# A nanobody at the helical face of a carrier domain

The target is a carrier domain-containing protein, or one domain of it: MSLSKDKMRADIAEALEIAPEEITDEANLFDLGLDSMRLMSLVMTWQDEGEEGDLSEIWEHQTFGAWWGVVAAQRAGA

The starting binder is a nanobody of 124 residues: QVQLVESGGGLVQAGGSLRLSCAASGFTDSIDFMAWFRRAPGKEREFVAAIHWASGSTFYTDSVKGRFTISRDHAKNTVSLQMNSLRPEDTAVYYCAALVPTSGGGRGPMRPYWGQGTRVTVSA

The predicted pose of the binder on its target:
């Protein structure tokens, strides 16, 4: 199934043990406590759940909005 | 001068095994992860396996769990991927990657460095 923005927010919030409302587009995920191991786990989970786009660019960004932007850009050809 | 040099690809029958290696050199910053990705014909590049360089914690995509093993050699700055029970759907170009924090201090965004790729073909 394709990853939605709401699902991405919820999965990150669960990994960080915070409320999804704390994850605004401008939120710096590393300031909220994301580390590289949790990041790796999230990306592999989304890939395993069926996201077909190349997510290897996502870790170059630090904000939630930019992370969703990577996913959304992969779908622009549709 | 950053280099990632892959080796070990080739042609193998289904059910066979291959071992990929990747030697990293020229890195002045700490590597956070080393990883293997693959690009199958007609598909985008996908994660295969990753290893956290400092702790040795490993991560695998579901399709390779129990068949592939990622390992590291700190002394040689080398990551390996042991691929057992190979299937035709494992056919791809396999890329080594090093993920390096952009701040140099650890936490934060990471920049990937890519190897040239090594071809693995699994025939039925």
């Amino acid at each position: 199934m394709s990853l939605s923005k709401d699902k991405m927010r919820a999965d990150i919030a669960e990994a960080l043990e915070i409320a999804p409302e704390e994850i605004t587009d401008e939120a710096n995920l590393f300031d909220l406590g994301l580390d590289s191991m949790r990041l790796m786990s999230l990306v592999m989970t989304w890939q395993d759940e069926g996201e077909e786009g190349d997510l290897s660019e996502i870790w170059e960004h630090q904000t939630f909005g930019a992370w969703w932007g990577v996913v959304a850009a992969q779908r622009a050809g549709a | 001068q950053v280099q990632l040099v892959e080796s070990g690809g080739g042609l193998v029958q289904a059910g066979g095994s291959l071992r990929l290696s990747c030697a990293a050199s020229g890195f002045t910053d700490s590597i956070d992860f080393m990883a293997w990705f693959r690009r199958a014909p007609g598909k985008e590049r996908e994660f295969v396996a990753a290893i956290h360089w400092a702790s040795g914690s490993t991560f695998y995509t579901d399709s390779v769990k129990g068949r592939f093993t990622i390992s590291r050699d700190h002394a040689k700055n080398t990551v390996s991927l042991q691929m057992n029970s190979l299937r035709p759907e494992d056919t791809a170009v396999y890329y080594c990657a090093a993920l390096v924090p952009t701040s140099g201090g650890g936490r934060g965004p990471m920049r990937p460095y890519w190897g040239q790729g090594t071809r693995v073909t699994v025939s039925a």

Residues are numbered sequentially along each chain, without an antibody numbering scheme. All structures and outcomes here are computed predictions, not measurements.

The site is mostly helical. Target Met37, Met40, Met44 and Trp59 form a hydrophobic patch, covered by binder Phe33 from CDR1, Ala50, His52 and Phe59 from CDR2, and Phe47 from the framework. The binder's third loop, CDR3, meets target Phe30, Trp59, Glu60 and Gln62. Polar contacts include a salt bridge between binder Arg45 and target Asp54.

Each candidate carries one replacement in the binder and is compared with the current lead, the best design so far. We begin with the starting nanobody in that role.

## CDR1 and CDR3 near target Ser36 and Phe30

Where does changing aspartate 32 to serine leave us relative to the current lead?

Prediction: Far below it. Binder Asp32 forms a hydrogen bond with target Ser36, and with serine the nanobody cannot be placed confidently on the target. Serine can also form hydrogen bonds, but it is shorter and uncharged, so reach or charge may matter here.

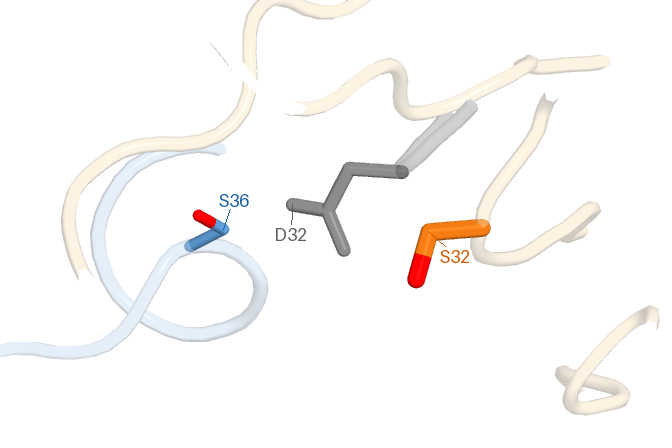
Aspartate 32 to serine beside target Ser36, with the old side chain in gray, the new one in orange and the target's residues in blue. Each close-up shows one of several predicted models, with close polar atoms joined by dashes; the description keeps to bonds found in a majority of the models.

Is modelled binding preserved when we change proline 109 to valine?

Prediction: No, it is greatly reduced. Binder Pro109 rests against target Phe30, Glu60 and Gln62, whereas the valine candidate has no reliable docked position. The residues are similar in size, which suggests that proline's ring helps by restraining the CDR3 backbone.

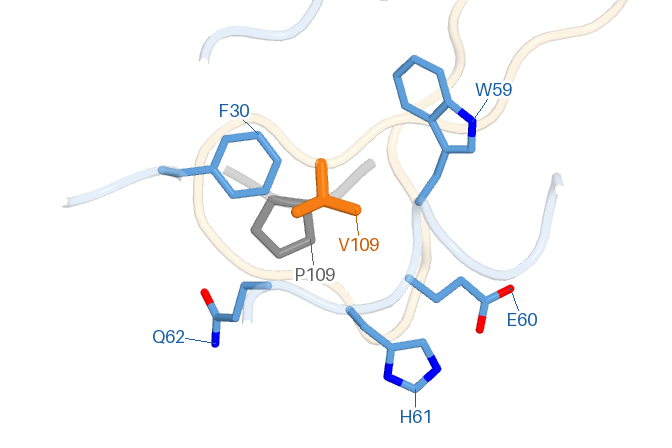
Proline 109 to valine, with target Phe30, Trp59, Glu60, His61 and Gln62.

Would you expect tighter or looser binding from arginine 107 to alanine?

Prediction: Much looser. Binder Arg107 only grazes target Gly33, Leu34 and Asp35, yet with alanine the arrangement of the complex becomes uncertain. Such faint contacts do not explain so large a loss.

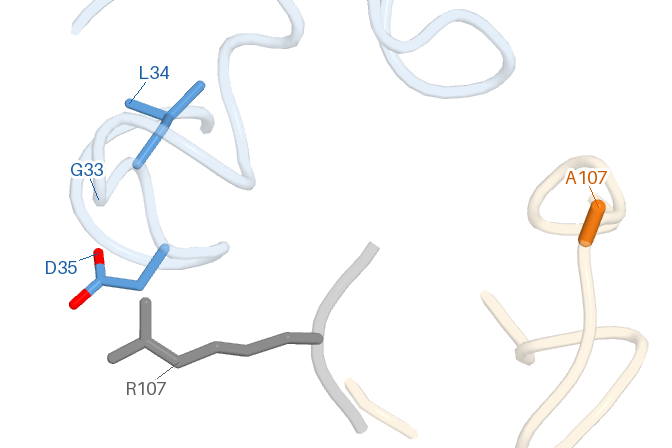
Arginine 107 to alanine, laid onto the earlier design's pose beside target Gly33, Leu34 and Asp35.

Does aspartate 32 to isoleucine bring about stronger predicted binding?

Prediction: No, binding weakens sharply, and no dependable complex emerges. Isoleucine's hydrocarbon side chain cannot reproduce the hydrogen bond to target Ser36. With both a small polar residue and a hydrophobic one faring badly, the carboxylate itself seems important.

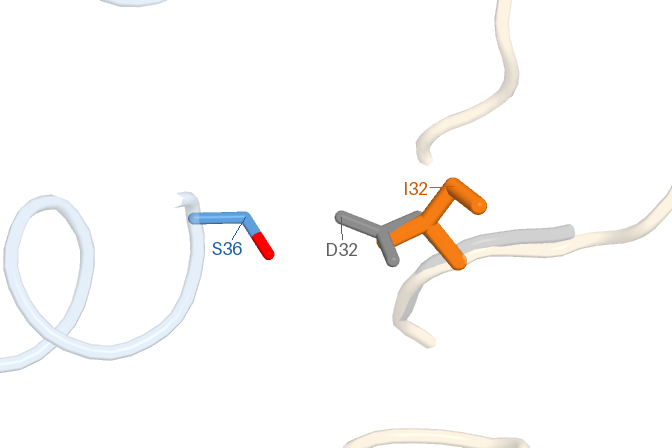
Aspartate 32 to isoleucine, laid onto the earlier design's pose beside target Ser36.

## The methionine patch and the surroundings of target Trp59

If our goal is tighter binding, is phenylalanine 59 to methionine worth synthesizing?

Prediction: Probably not; binding looks about the same, so the lead stays. Binder Phe59 lies against target Met37, Met40, Ser41 and Met44. Methionine keeps the methionine contacts but loses Ser41, and binder Glu44 no longer rests on target Asp54. A long, flexible hydrophobic chain can apparently stand in for the ring.

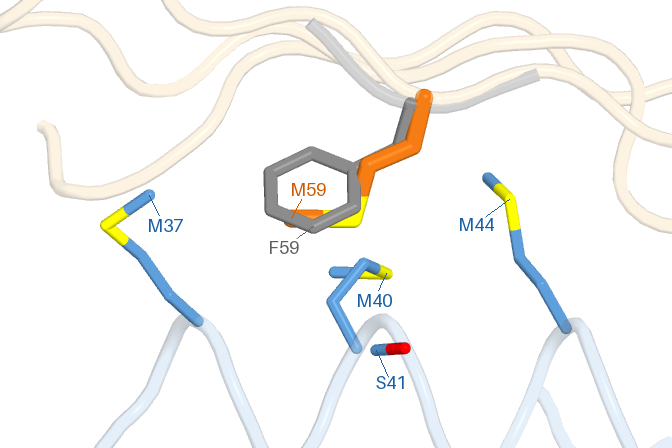
Phenylalanine 59 to methionine, with target Met37, Met40, Ser41 and Met44.

Suppose we change glycine 108 to methionine. Is binding expected to drop?

Prediction: Yes, steeply. Binder Gly108 just brushes target Phe30, and the methionine candidate finds no trustworthy placement. The loop may lack room for a side chain, or need a backbone bend that glycine adopts easily.

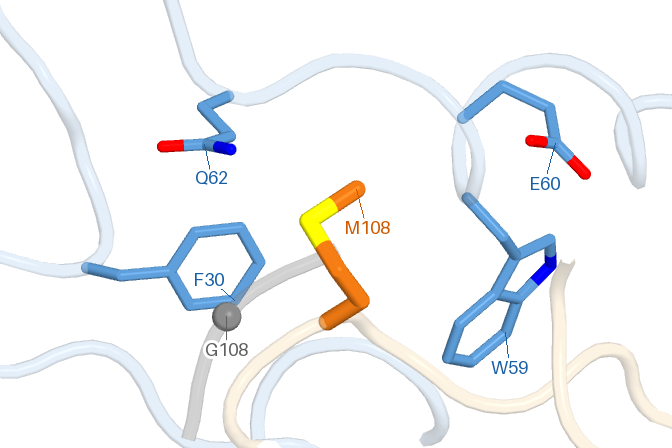
Glycine 108 to methionine, with target Phe30, Trp59, Glu60 and Gln62.

Where does proline 112 to leucine land relative to the current lead?

Prediction: Above it, and Leu112 is carried forward. Binder Pro112 contacts target Glu60, while leucine settles against target Ser56 and Trp59. Its longer hydrophobic side chain plausibly helps cover the tryptophan ring. The gain comes despite lost hydrogen bonds from binder Arg45 to target Ser56 and from binder Thr61 to target Gln47.

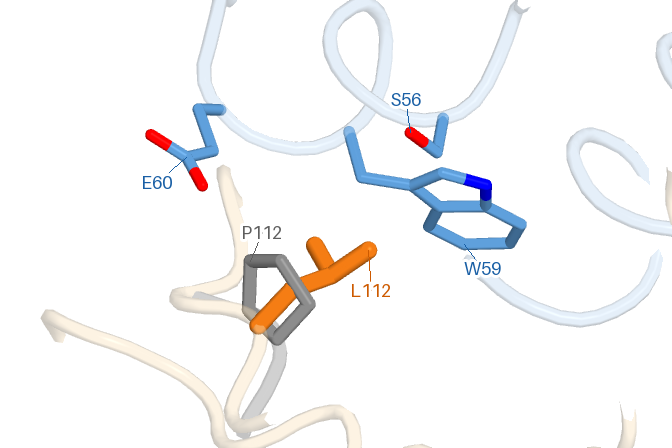
Proline 112 to leucine, with target Ser56, Trp59 and Glu60.

Does computed binding hold up when we change phenylalanine 33 to glycine?

Prediction: No, it is much reduced. Binder Phe33 covers target Ser36, Met37 and Met40, but glycine scarcely reaches Met40. Binder Pro109 also loses target Glu60. Although binder Thr61 gains hydrogen bonds to target Gln47 and Asp48, these apparently cannot repay the loss of the ring.

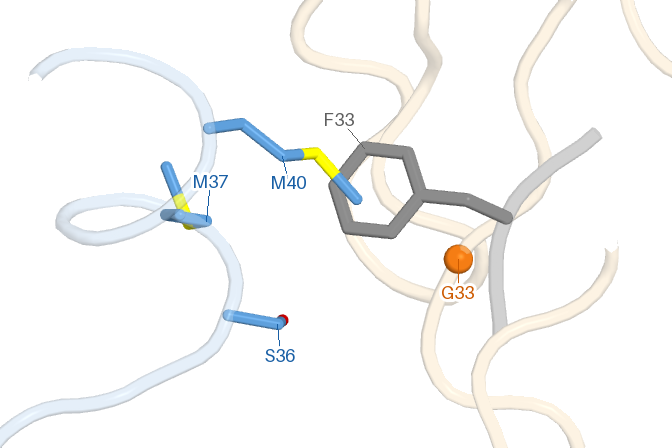
Phenylalanine 33 to glycine, with target Ser36, Met37 and Met40.

What would you predict for phenylalanine 33 to valine, a tighter or a looser hold?

Prediction: A far looser one. Valine makes only glancing contact with target Ser36 and Met40, and binder Phe47 loses its packing with target Val43 and Trp59. Hydrophobic character alone seems insufficient at position 33; the side chain probably needs enough size to span the patch.

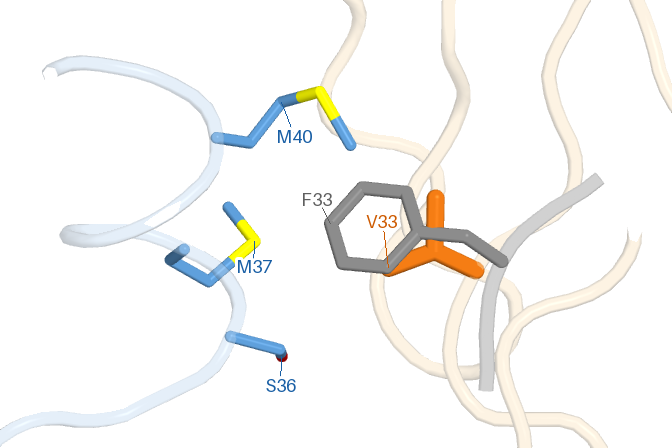
Phenylalanine 33 to valine, with target Ser36, Met37 and Met40.

## The margins of CDR3 and CDR1

Does glycine 108 to glutamine strengthen modelled binding?

Prediction: No, binding weakens. In place of glycine's light touch on target Phe30 comes a hydrogen bond, involving backbone, with target Gln62. Other contacts appear too, but neighbouring binder Pro109 loses target Phe30. Together with the methionine result, this suggests that a long side chain disturbs how the loop sits.

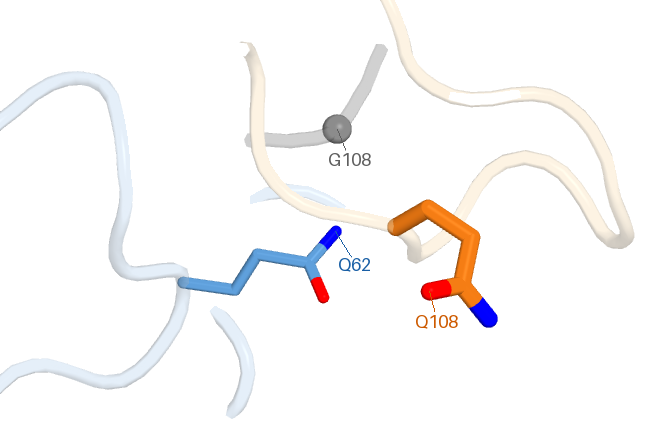
Glycine 108 to glutamine beside target Gln62, with the old binder laid onto the new pose.

Is aspartate 29 to glutamate worth making in the hope of tighter binding?

Prediction: Probably not; binding looks unchanged, and the lead keeps Asp29. Neither residue makes lasting contact with the target, so lengthening the acidic side chain presumably has little to act on.

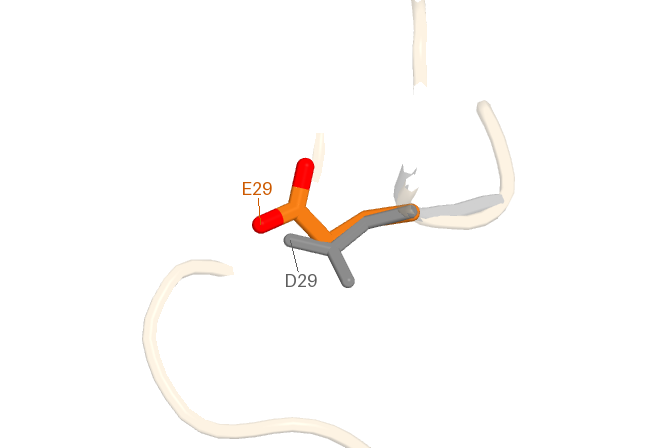
Aspartate 29 to glutamate, with no target residue close enough to be drawn.

Assume instead that we change aspartate 29 to serine. Should we expect binding to drop?

Prediction: No, it stays level, and the lead is unchanged. Serine also has no steady target partner, though binder Arg45 regains its hydrogen bond to target Ser56. The charge at position 29 appears dispensable.

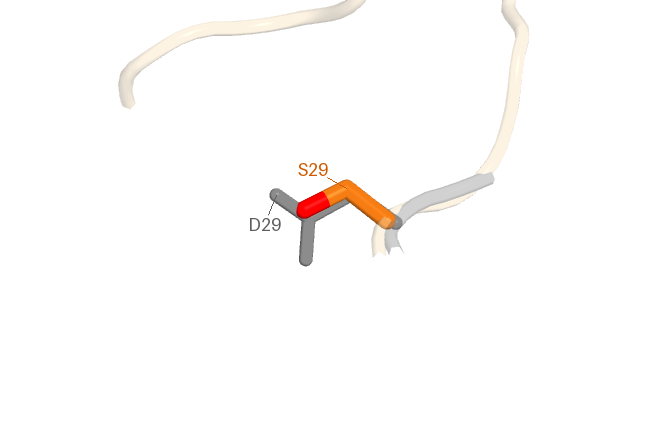
Aspartate 29 to serine, with no target residue near enough to show.

Where does arginine 107 to serine stand against the current lead?

Prediction: On par, so arginine stays. In this lead, binder Arg107 leans on target Asp35, whereas serine forms a hydrogen bond with the backbone of target Leu34. Arginine thus seems unnecessary here. The alanine candidate comes from a lead without Leu112, so the two results are not directly comparable.

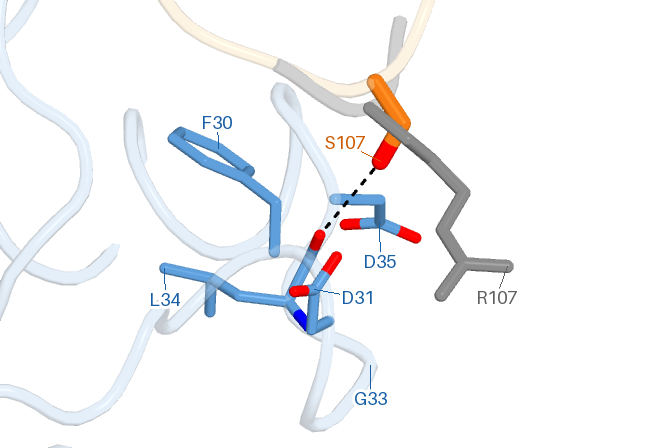
Arginine 107 to serine, with target Phe30, Asp31, Gly33, Leu34 and Asp35.

## CDR2 against target Met37

Is predicted binding preserved with phenylalanine 59 to valine?

Prediction: No, it falls a long way. Valine retains target Met40 and Met44 but loses Met37 and Ser41, while binder Phe47 loses target Val43 and Trp59. Recall that methionine at this position gives up Ser41 without evident cost. Reaching Met37, or supporting Phe47, is therefore the likelier requirement that short, branched valine misses.

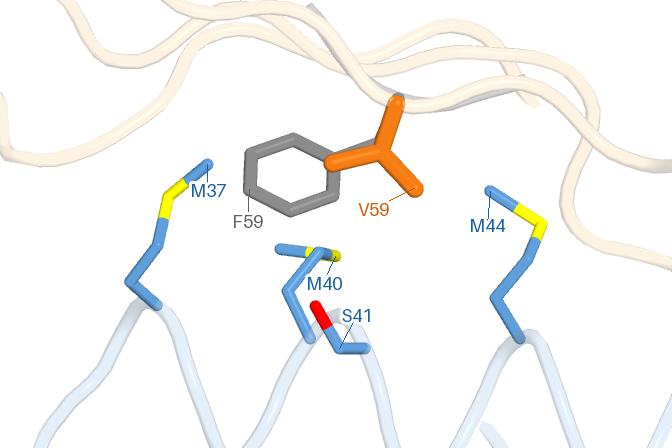
Phenylalanine 59 to valine, with target Met37, Met40, Ser41 and Met44.

Would you expect histidine 52 to isoleucine to make the nanobody bind more tightly or more loosely?

Prediction: Far more loosely. Both residues contact target Met37, so that contact alone does not explain the result. Elsewhere, binder Phe33 trades target Met37 for Trp59, and binder Pro109 loses target Phe30 and Glu60. Histidine's flat ring may help seat the surrounding loops.

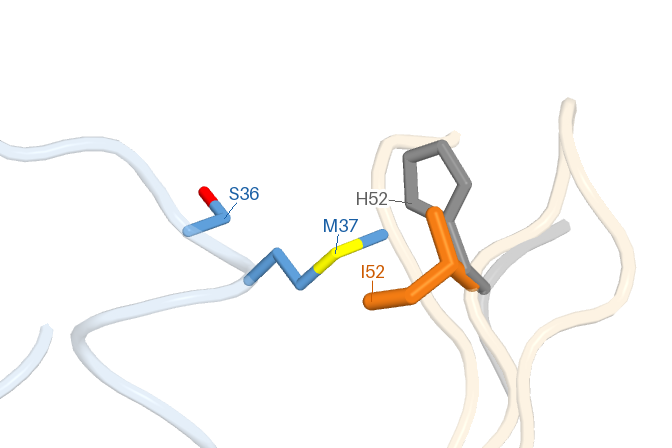
Histidine 52 to isoleucine, with target Ser36 and Met37.

## CDR3 across target Phe30 and Trp59

Does methionine 110 to tyrosine give stronger computed binding than the current lead?

Prediction: Yes, binding strengthens, and Tyr110 joins Leu112 in the lead. Like methionine, tyrosine lies against target Trp59 and shares a backbone-to-backbone hydrogen bond with it, but it also reaches target Phe30 and Ser36. The broad aromatic ring probably fills this space better. Elsewhere, binder Phe33 gains target Trp59, binder Arg107 forms a salt bridge with target Asp31, and binder Leu112 gains a backbone hydrogen bond with target Glu60.

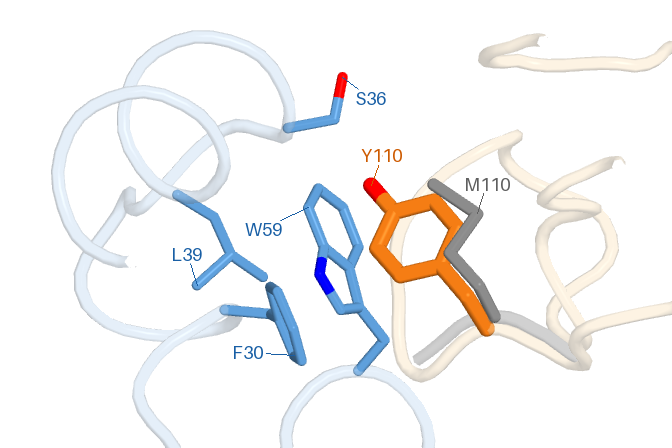
Methionine 110 to tyrosine, with target Phe30, Ser36, Leu39 and Trp59.

Is arginine 107 to glycine worth synthesizing if we want a tighter binder?

Prediction: Probably not; binding is about level, and the lead retains arginine. Glycine gives up the salt bridge with target Asp31 and makes no persistent contact of its own. That bridge apparently contributes little, as is common when water competes for charged groups.

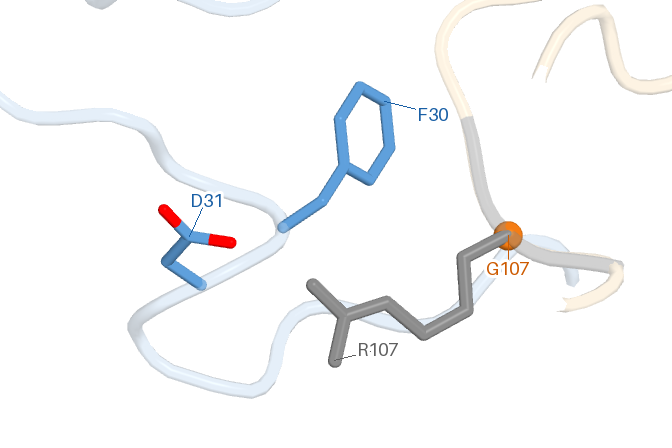
Arginine 107 to glycine, with target Phe30 and Asp31.

Suppose we change leucine 99 to isoleucine. Is binding predicted to drop?

Prediction: No, it rises, and Ile99 enters the lead. Both isomers contact target Trp59. With isoleucine, binder Tyr110 also reaches target Leu39, while binder Leu112 loses its packing against target Glu60. Moving the side-chain branch may let these neighbours fit more snugly, though the contacts do not settle the cause.

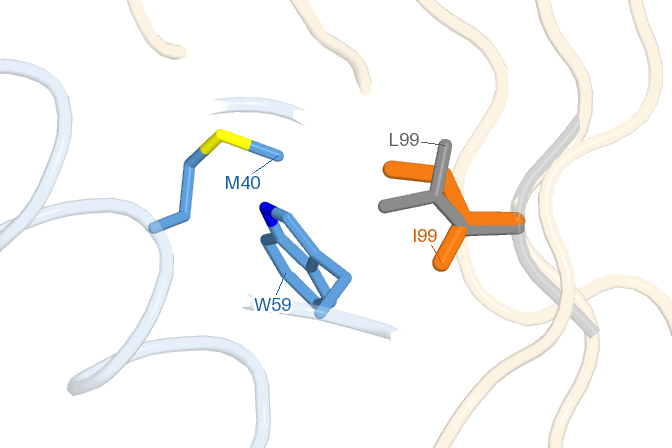
Leucine 99 to isoleucine, with target Met40 and Trp59.

## The whole interface

The best design combines proline 112 to leucine, methionine 110 to tyrosine and leucine 99 to isoleucine. It is predicted to bind far better than the starting nanobody, and its interface is modelled with confidence.

Its sequence is: QVQLVESGGGLVQAGGSLRLSCAASGFTDSIDFMAWFRRAPGKEREFVAAIHWASGSTFYTDSVKGRFTISRDHAKNTVSLQMNSLRPEDTAVYYCAAIVPTSGGGRGPYRLYWGQGTRVTVSA

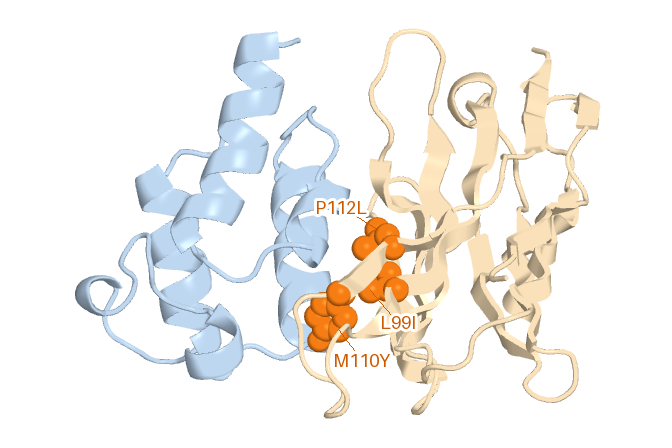
The whole final complex, with the target in pale blue, the binder in pale orange and the changed side chains Ile99, Tyr110 and Leu112 as orange spheres.

So what does this target want from a binder? The predictions favor close hydrophobic packing around target Trp59, supplied by binder isoleucine at 99, tyrosine at 110 and leucine at 112. Over the target's methionines, they favor a large ring at binder position 33, histidine at 52, and a hydrophobic side chain with reach, phenylalanine or methionine, at 59. Binder Phe47 and the salt bridge from binder Arg45 to target Asp54 also remain in the interface, though no candidate tests them directly.

Around that core, the predictions favor keeping binder Asp32 opposite target Ser36, and Gly108 and Pro109 in CDR3. Binder position 29 tolerates glutamate or serine, and position 107 tolerates serine or glycine in the later leads, although alanine's poor result on the starting design remains unexplained. The predictions argue against shrinking binder residues 33 or 59 to valine's size, putting isoleucine at 52, removing the carboxylate at 32, adding a long side chain at 108 or giving up the proline ring at 109.